# Fitting a helical minibinder to an Hsp90 activator homologue domain

The surface this binder covers has a helix along one side, offering small alanines and acidic side chains, and aspartate-bearing loops along the other. Between them, strands contribute a histidine and a tryptophan. It belongs to the Activator of Hsp90 ATPase homologue 1/2-like C-terminal domain-containing protein from Alphaproteobacteria.

Target sequence: MTDAQAVESLSLELTRVFQATRENVFRAWVDKDELKHWWGPKGFNTEIDTFDATPGGAYRLCMRAPDDSEHWLHGEFKEISPHDFLSMTWIWEGGDMAGHEMLVSITFTAVGDATEIKLTHSNLPSEGAVTAHNEGWTSALECFQETITGSA

Starting binder, 76 residues: MSEKEKLYLKLQKQLNYIKKLLEAGNKKNAEVFIEAMKEFRKLIKDMEKIDKEIANKFKTEELDLWMQFDYRILKQ

Predicted starting complex, target first:
Amino acid sequence: MTDAQAVESLSLELTRVFQATRENVFRAWVDKDELKHWWGPKGFNTEIDTFDATPGGAYRLCMRAPDDSEHWLHGEFKEISPHDFLSMTWIWEGGDMAGHEMLVSITFTAVGDATEIKLTHSNLPSEGAVTAHNEGWTSALECFQETITGSA
Amino acid sequence: MSEKEKLYLKLQKQLNYIKKLLEAGNKKNAEVFIEAMKEFRKLIKDMEKIDKEIANKFKTEELDLWMQFDYRILKQ
């Protein structure tokens, strides 16, 4: 019997707490001048082509790896609830997953004077992609932690 | 064996080597990892001249390897 099984979307979820207000944490995600200081795994340089953090606005970034390879991605901001929620599409431009649309969603919740984020990255194309993106996000959020510690 | 088949085998060998560097997880290997990625990229560019579809599969592997570098290498 040929399986007509429902296709389950693959996703990852990360939860982190930062010693900063929701306003400051949220701004680091929607202000390109702040975002470029922490975006991407350690050792990468982020270059911003476009960044319009409004509903329906487009963004396009390059993550330049330590060997100078360029890894371009782009997407569209979908929902922006200031200080509460942010979502955007995520499309890598290279490789055999070029054009495959994913979704990144971030919830920002006050925990006392700190902020908890819950990041979801959904519609990942494979288990290998789940592992790689989970580790990439873990690295990027540690860079973010280092950046925001001085401004808490 | 064709030139494409020889290059594919080189790509697979290089990919496996880089994956073993990730599994070992030693930050003393950071420079070795970066040099291995440079060689991998060179082989991918060579394959792109012959078969773009195959090259694209390895480009996805390249991205995935880079996303794991900090966590698997630098933080170990």

The binder's third helix makes most of the interface, while its second helix reaches target P66, D67 and S69. All structures and binding outcomes here are computed, not measured. Each step modifies the parent, the best design so far, and is compared with it.

## Step 1: T60→S and R72→K

On the binder's third helix, T60 hydrogen-bonds to target D96 and rests against M97, while R72 lies along target E135 in a salt bridge. With both replacements, the modelled complex seems far more loosely bound, so the parent stays.

The polar bonds survive, but packing against target M97 and E135 is lost at these positions, and binder Q68 leaves target A132. Close packing probably matters alongside the bonds.

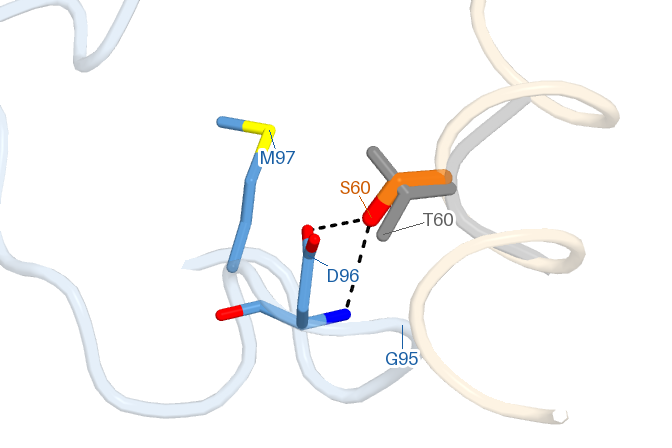
T60→S beside target G95, D96 and M97, with the old side chain gray, the new one orange and target residues blue. These views use one predicted model apiece and draw its polar contacts as dashes; the text counts only contacts that most of the models share.

## Step 2: K38→W and L74→E

Binder K38, on the second helix, leans on target D67; L74, on the third, grazes target K42. In our computational screen, the pair is predicted to weaken binding greatly and is dropped.

The variant cannot be placed reliably, so its contacts are unknown. Trading a positive charge for a bulky ring beside an aspartate is one plausible cost.

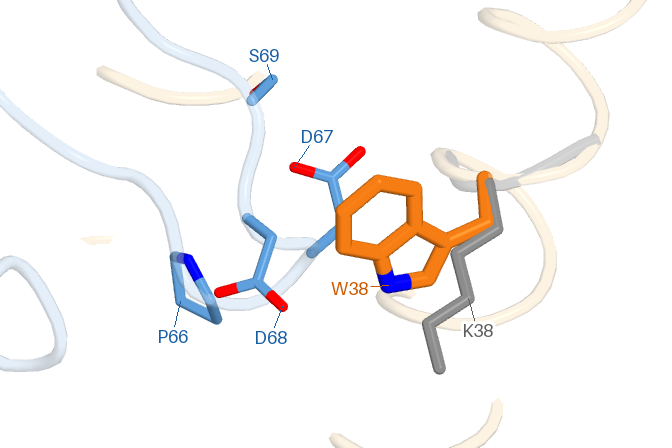
K38→W overlaid on the parent's pose, near target P66, D67, D68 and S69.

## Step 3: T60→N and M67→L

Binder T60 holds target D96 and M97, and M67, further along the third helix, sits against target A132 and H133. The variant's predicted affinity is about level with that of the parent, which we keep.

N60 touches target G95, D96 and M97 and hydrogen-bonds to that loop's backbone, while L67 reproduces the methionine's contacts. Binder K57 gains a salt bridge to target D96. Preserved packing may explain the tolerance.

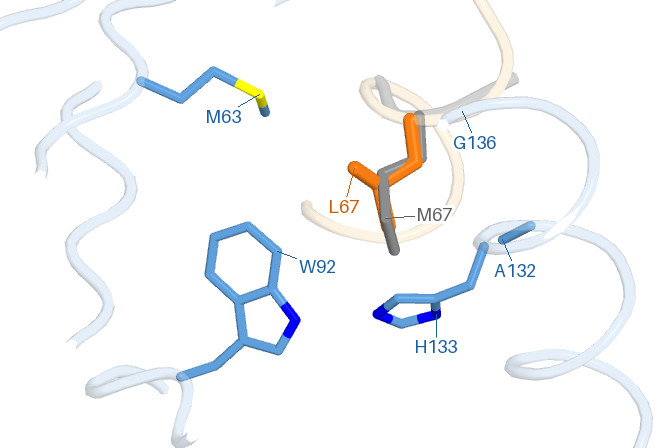
M67→L among target W92, A132, H133 and G136.

## Step 4: I34→T and R41→Q

On the binder's second helix, I34 covers target P66 and R41 meets target S69. With these replacements, the predicted complex seems much looser, and neither is kept.

No dependable binding geometry emerges. I suspect threonine covers the proline poorly, or that this acidic region favors arginine's charge.

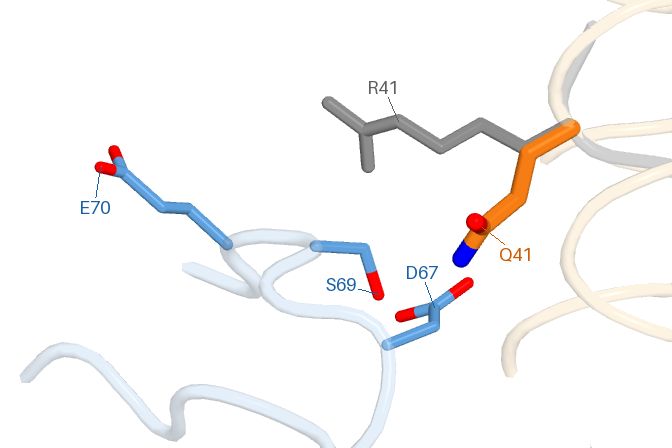
R41→Q overlaid on the parent's pose, near target D67, S69 and E70.

## Step 5: Q68→M and K75→R

On the third helix, binder Q68 lies over target A132 and E135, and K75 pairs with target E142. These replacements are predicted to strengthen binding, and the variant becomes the parent.

M68 covers the same patch with a more hydrophobic side chain. R75 forms salt bridges to target E142 and E146 and hydrogen-bonds to the S139 backbone. Elsewhere, binder R41 gains a hydrogen bond to the target D67 backbone, and binder D70 no longer sits near the like-charged target E142. Either easier burial of methionine or arginine's broader reach could be responsible.

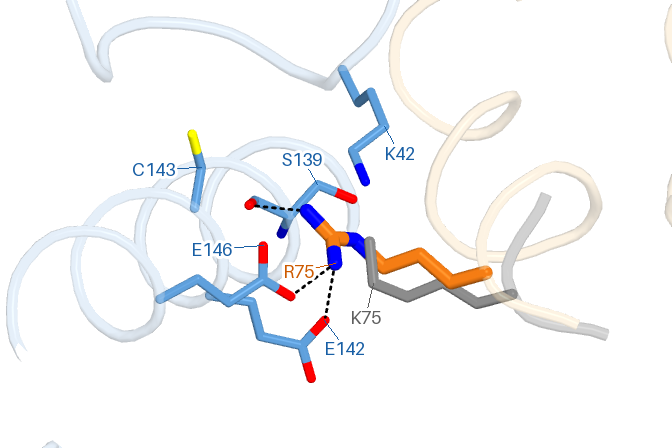
K75→R with target S139, E142 and E146.

## Step 6: I34→T and R41→M

Binder I34 still covers target P66, while R41 touches target S69 and now holds D67 by a salt bridge and a backbone hydrogen bond. The variant shows a large predicted affinity loss and is discarded.

T34 only skims the proline, and M41 keeps target S69 but releases D67. Both variants containing T34 fare badly, but both also remove the arginine, so the causes cannot be separated.

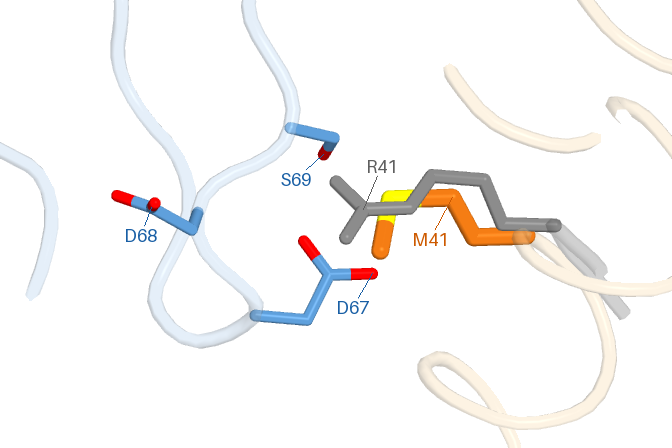
R41→M beside target D67, D68 and S69.

## Step 7: K59→L and W66→H

On the third helix, binder K59 brushes target G95, whereas W66 nestles among target F44, A65, P66, D67 and H71. With both replaced, the modelled complex seems more loosely bound, and the parent stands.

L59 remains peripheral. H66 hydrogen-bonds to target D67 and H71 but loses P66, and binder E62 leaves target H71. The new bonds apparently do not compensate for tryptophan's broad surface.

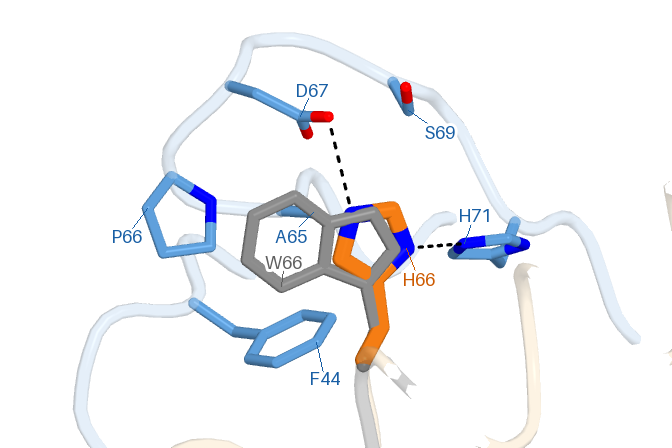
W66→H among target F44, A65, P66, D67 and H71.

## Step 8: R41→E and M67→A

Binder R41 pairs with target D67, and binder M67 fills the space by target A132 and H133. The screen predicts much weaker binding for these replacements, so we leave them behind.

There is no trustworthy pose to inspect. Glutamate could repel the aspartate, and alanine could leave a cavity.

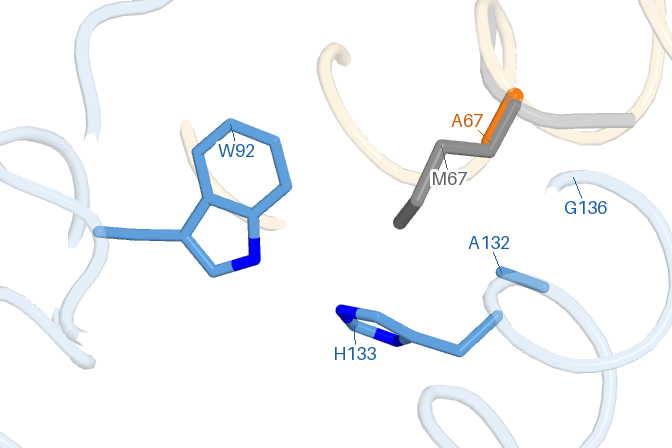
M67→A overlaid on the parent's pose, with target W92, A132, H133 and G136.

## Step 9: K57→E and L63→K

On the third helix, binder K57 rests on target D96, and L63 on the rings of target H71 and W92. Predicted affinity falls sharply, and the parent is retained.

E57 all but leaves the aspartate, and K63 keeps target W92 but loses H71. Like-charge repulsion and the cost of burying a lysine are both likely.

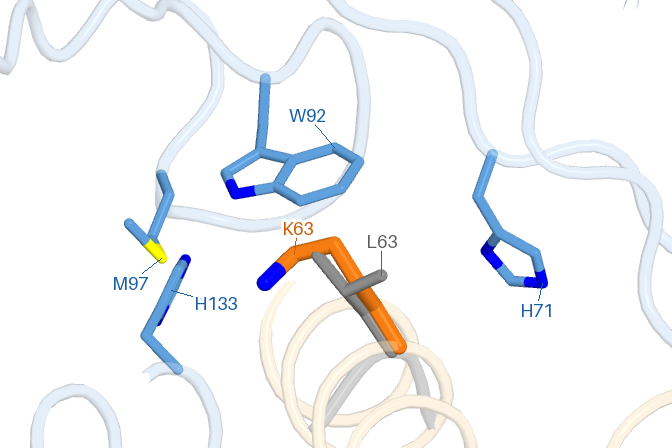
L63→K near target H71, W92, M97 and H133.

## Step 10: M68→I and D70→F

Binder M68 covers target A132 and E135; nearby D70 touches target P41 and hydrogen-bonds to S139 and the K42 backbone. With this pair, the computed complex seems far looser, so it is set aside.

The binder's placement becomes uncertain. Phenylalanine cannot make aspartate's side-chain hydrogen bonds, and branched isoleucine may fit less well than flexible methionine.

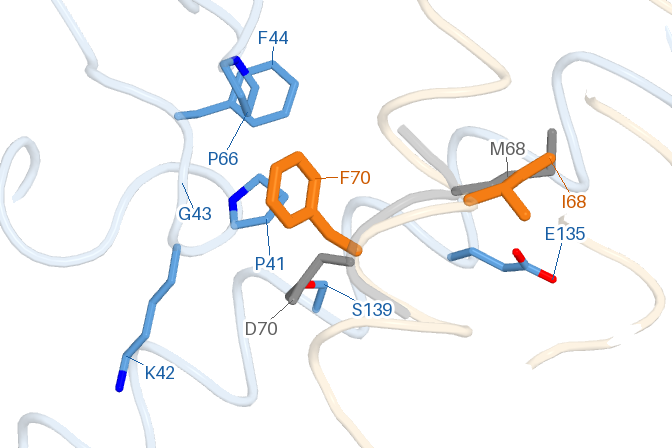
D70→F and M68→I with target P41, K42, E135 and S139.

## Step 11: R72→Q and R75→S

Binder R72 pairs with target E135, and R75 with target E142 and E146. Replacing both is predicted to weaken binding substantially, and the arginines stay.

Q72 still touches and hydrogen-bonds to target E135, but S75 hardly reaches E142. Losing the salt bridges to this acidic stretch is the probable cost.

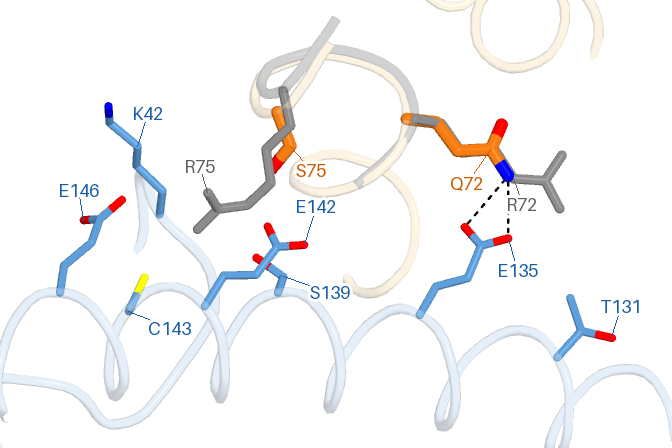
R75→S and R72→Q with target E135, S139, E142 and E146.

## Step 12: K38→R and M68→Y

Binder K38 contacts target D67, and M68 lies on target A132 and E135. This variant loses predicted affinity and is not carried forward.

R38 keeps the lysine's contact. Y68 adds target T131 and a hydrogen bond to the A132 backbone, but binder Y71 and R72 lose their packing against target E135. The ring may gain its contacts at its neighbors' expense.

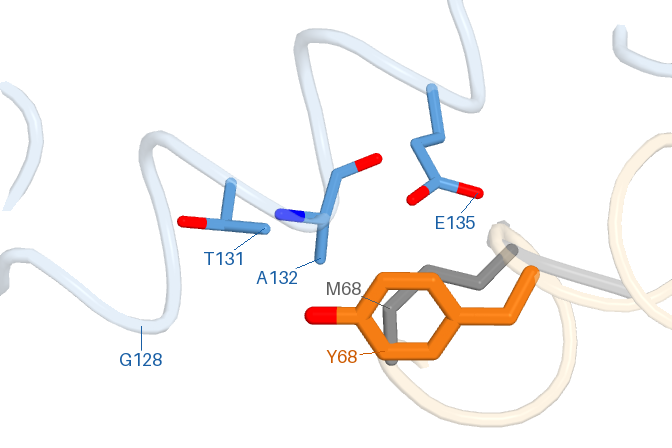
M68→Y beside target G128, T131, A132 and E135.

## Step 13: W66→T and R75→H

Binder W66 spans target F44, A65, P66, D67 and H71, while R75 engages target S139, E142 and E146. With these replacements, the modelled complex seems much less tightly bound, leaving the parent in place.

T66 reaches only target P41 and F44. H75 touches target K42 and hydrogen-bonds to S139, without salt bridges. Binder I34 also loses target P66. Uncovering that proline and giving up charge pairing probably both contribute.

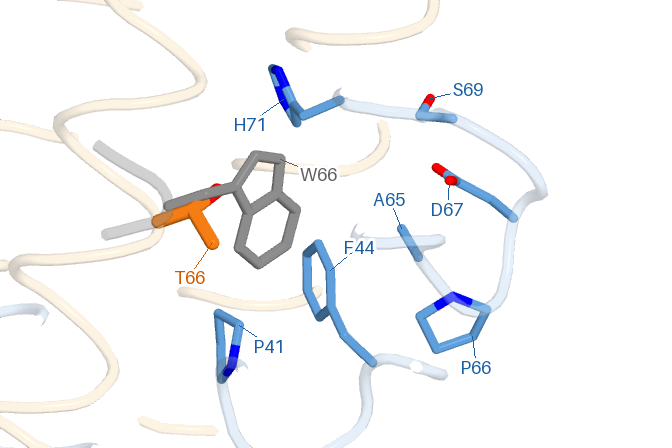
W66→T among target P41, F44, A65, P66 and D67.

## Step 14: M37→I and R72→I

Binder M37, on the second helix, just reaches target D67, and R72 pairs with target E135. The screen predicts a large weakening of binding, and both replacements are dropped.

The model settles on no convincing arrangement. Loss of the salt bridge is a reasonable suspect, though no contacts are available to confirm it.

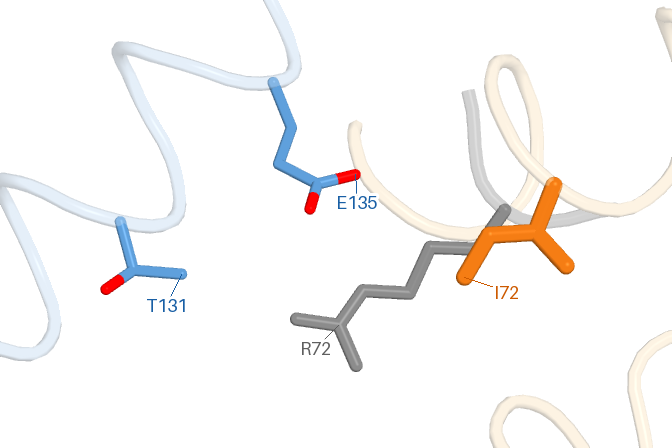
R72→I beside target T131 and E135.

## Step 15: D64→L and L74→R

On the third helix, binder D64 sits against target A132, and L74 lightly touches target K42. The variant gains predicted affinity and becomes the parent.

L64 covers target A129 as well as A132, while R74 remains marginal. Binder M67 gains target W92, and binder K57 leaves target D96. Leucine probably suits the alanine patch better than a carboxylate does, although R74 could help through its charge.

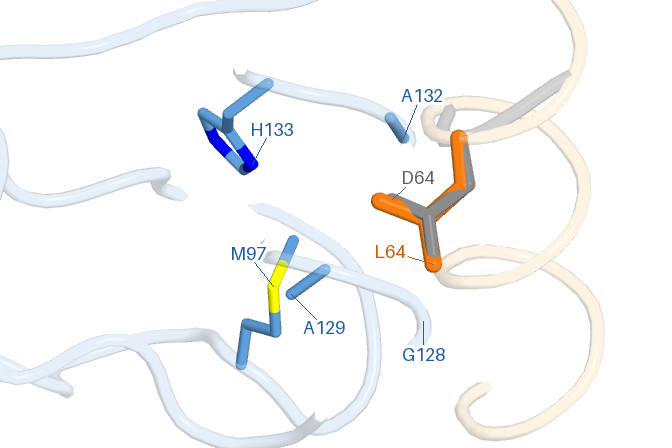
D64→L with target M97, A129, A132 and H133.

## Step 16: N56→I and D70→E

Early in the third helix, binder N56 meets target G95 and D96, bonding backbone to backbone with the latter. Binder D70 touches target K42 and hydrogen-bonds to S139. With both replaced, the predicted complex seems looser, so the parent holds.

I56 keeps the packing without the backbone bond. E70 touches target P41 and S139 but loses its hydrogen bond, and binder F69 leaves target P66. The original side chains probably allow better bonding geometry.

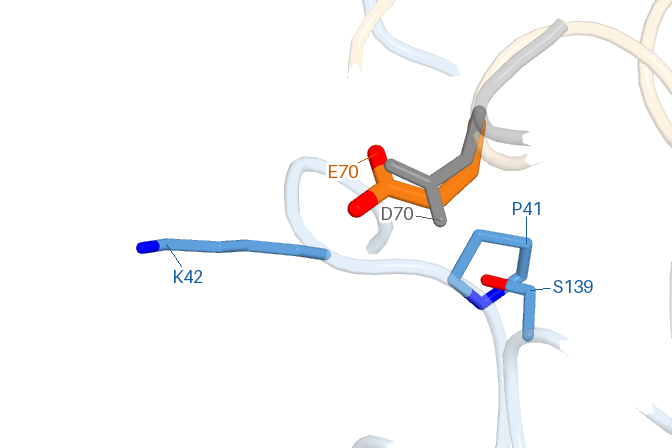
D70→E near target P41, K42 and S139.

## What this target wants from a binder

The best design comes from step 15. It carries D64→L, Q68→M, L74→R and K75→R, has a confidently modelled interface, and is predicted to bind far better than the start.

Final sequence: MSEKEKLYLKLQKQLNYIKKLLEAGNKKNAEVFIEAMKEFRKLIKDMEKIDKEIANKFKTEELLLWMMFDYRIRRQ

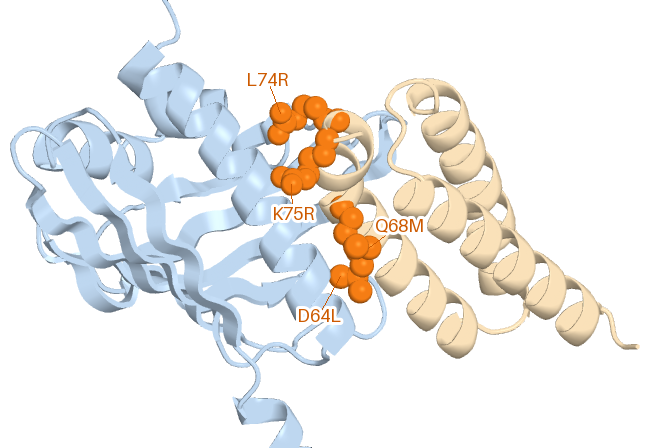
The final complex, with the target pale blue, the binder pale orange and side chains that differ from the start as orange spheres.

Because the replacements come in pairs, individual preferences are inferences. The predictions favor a hydrophobic face on the binder's third helix: L63 against target H71 and W92, a broad aromatic W66 by target F44 and P66, and aliphatic or methionine side chains at 64, 67 and 68 around target A132.

Around that core, they favor binder N56 and a threonine or asparagine at 60 holding the target D96 loop, with a short binder D70 bonding to target S139. On the second helix, they favor hydrophobic I34 over target P66 and positive residues at 38 and 41. Arginines at binder 72 and 75 appear to suit the target's glutamates, although R75's contacts do not appear in the final model and are less certain.

The predictions argue against shrinking or charging the core, placing acids beside the target's aspartates, removing the arginines, adding aromatic rings at binder 38, 68 or 70, and trading close packing for extra hydrogen bonds.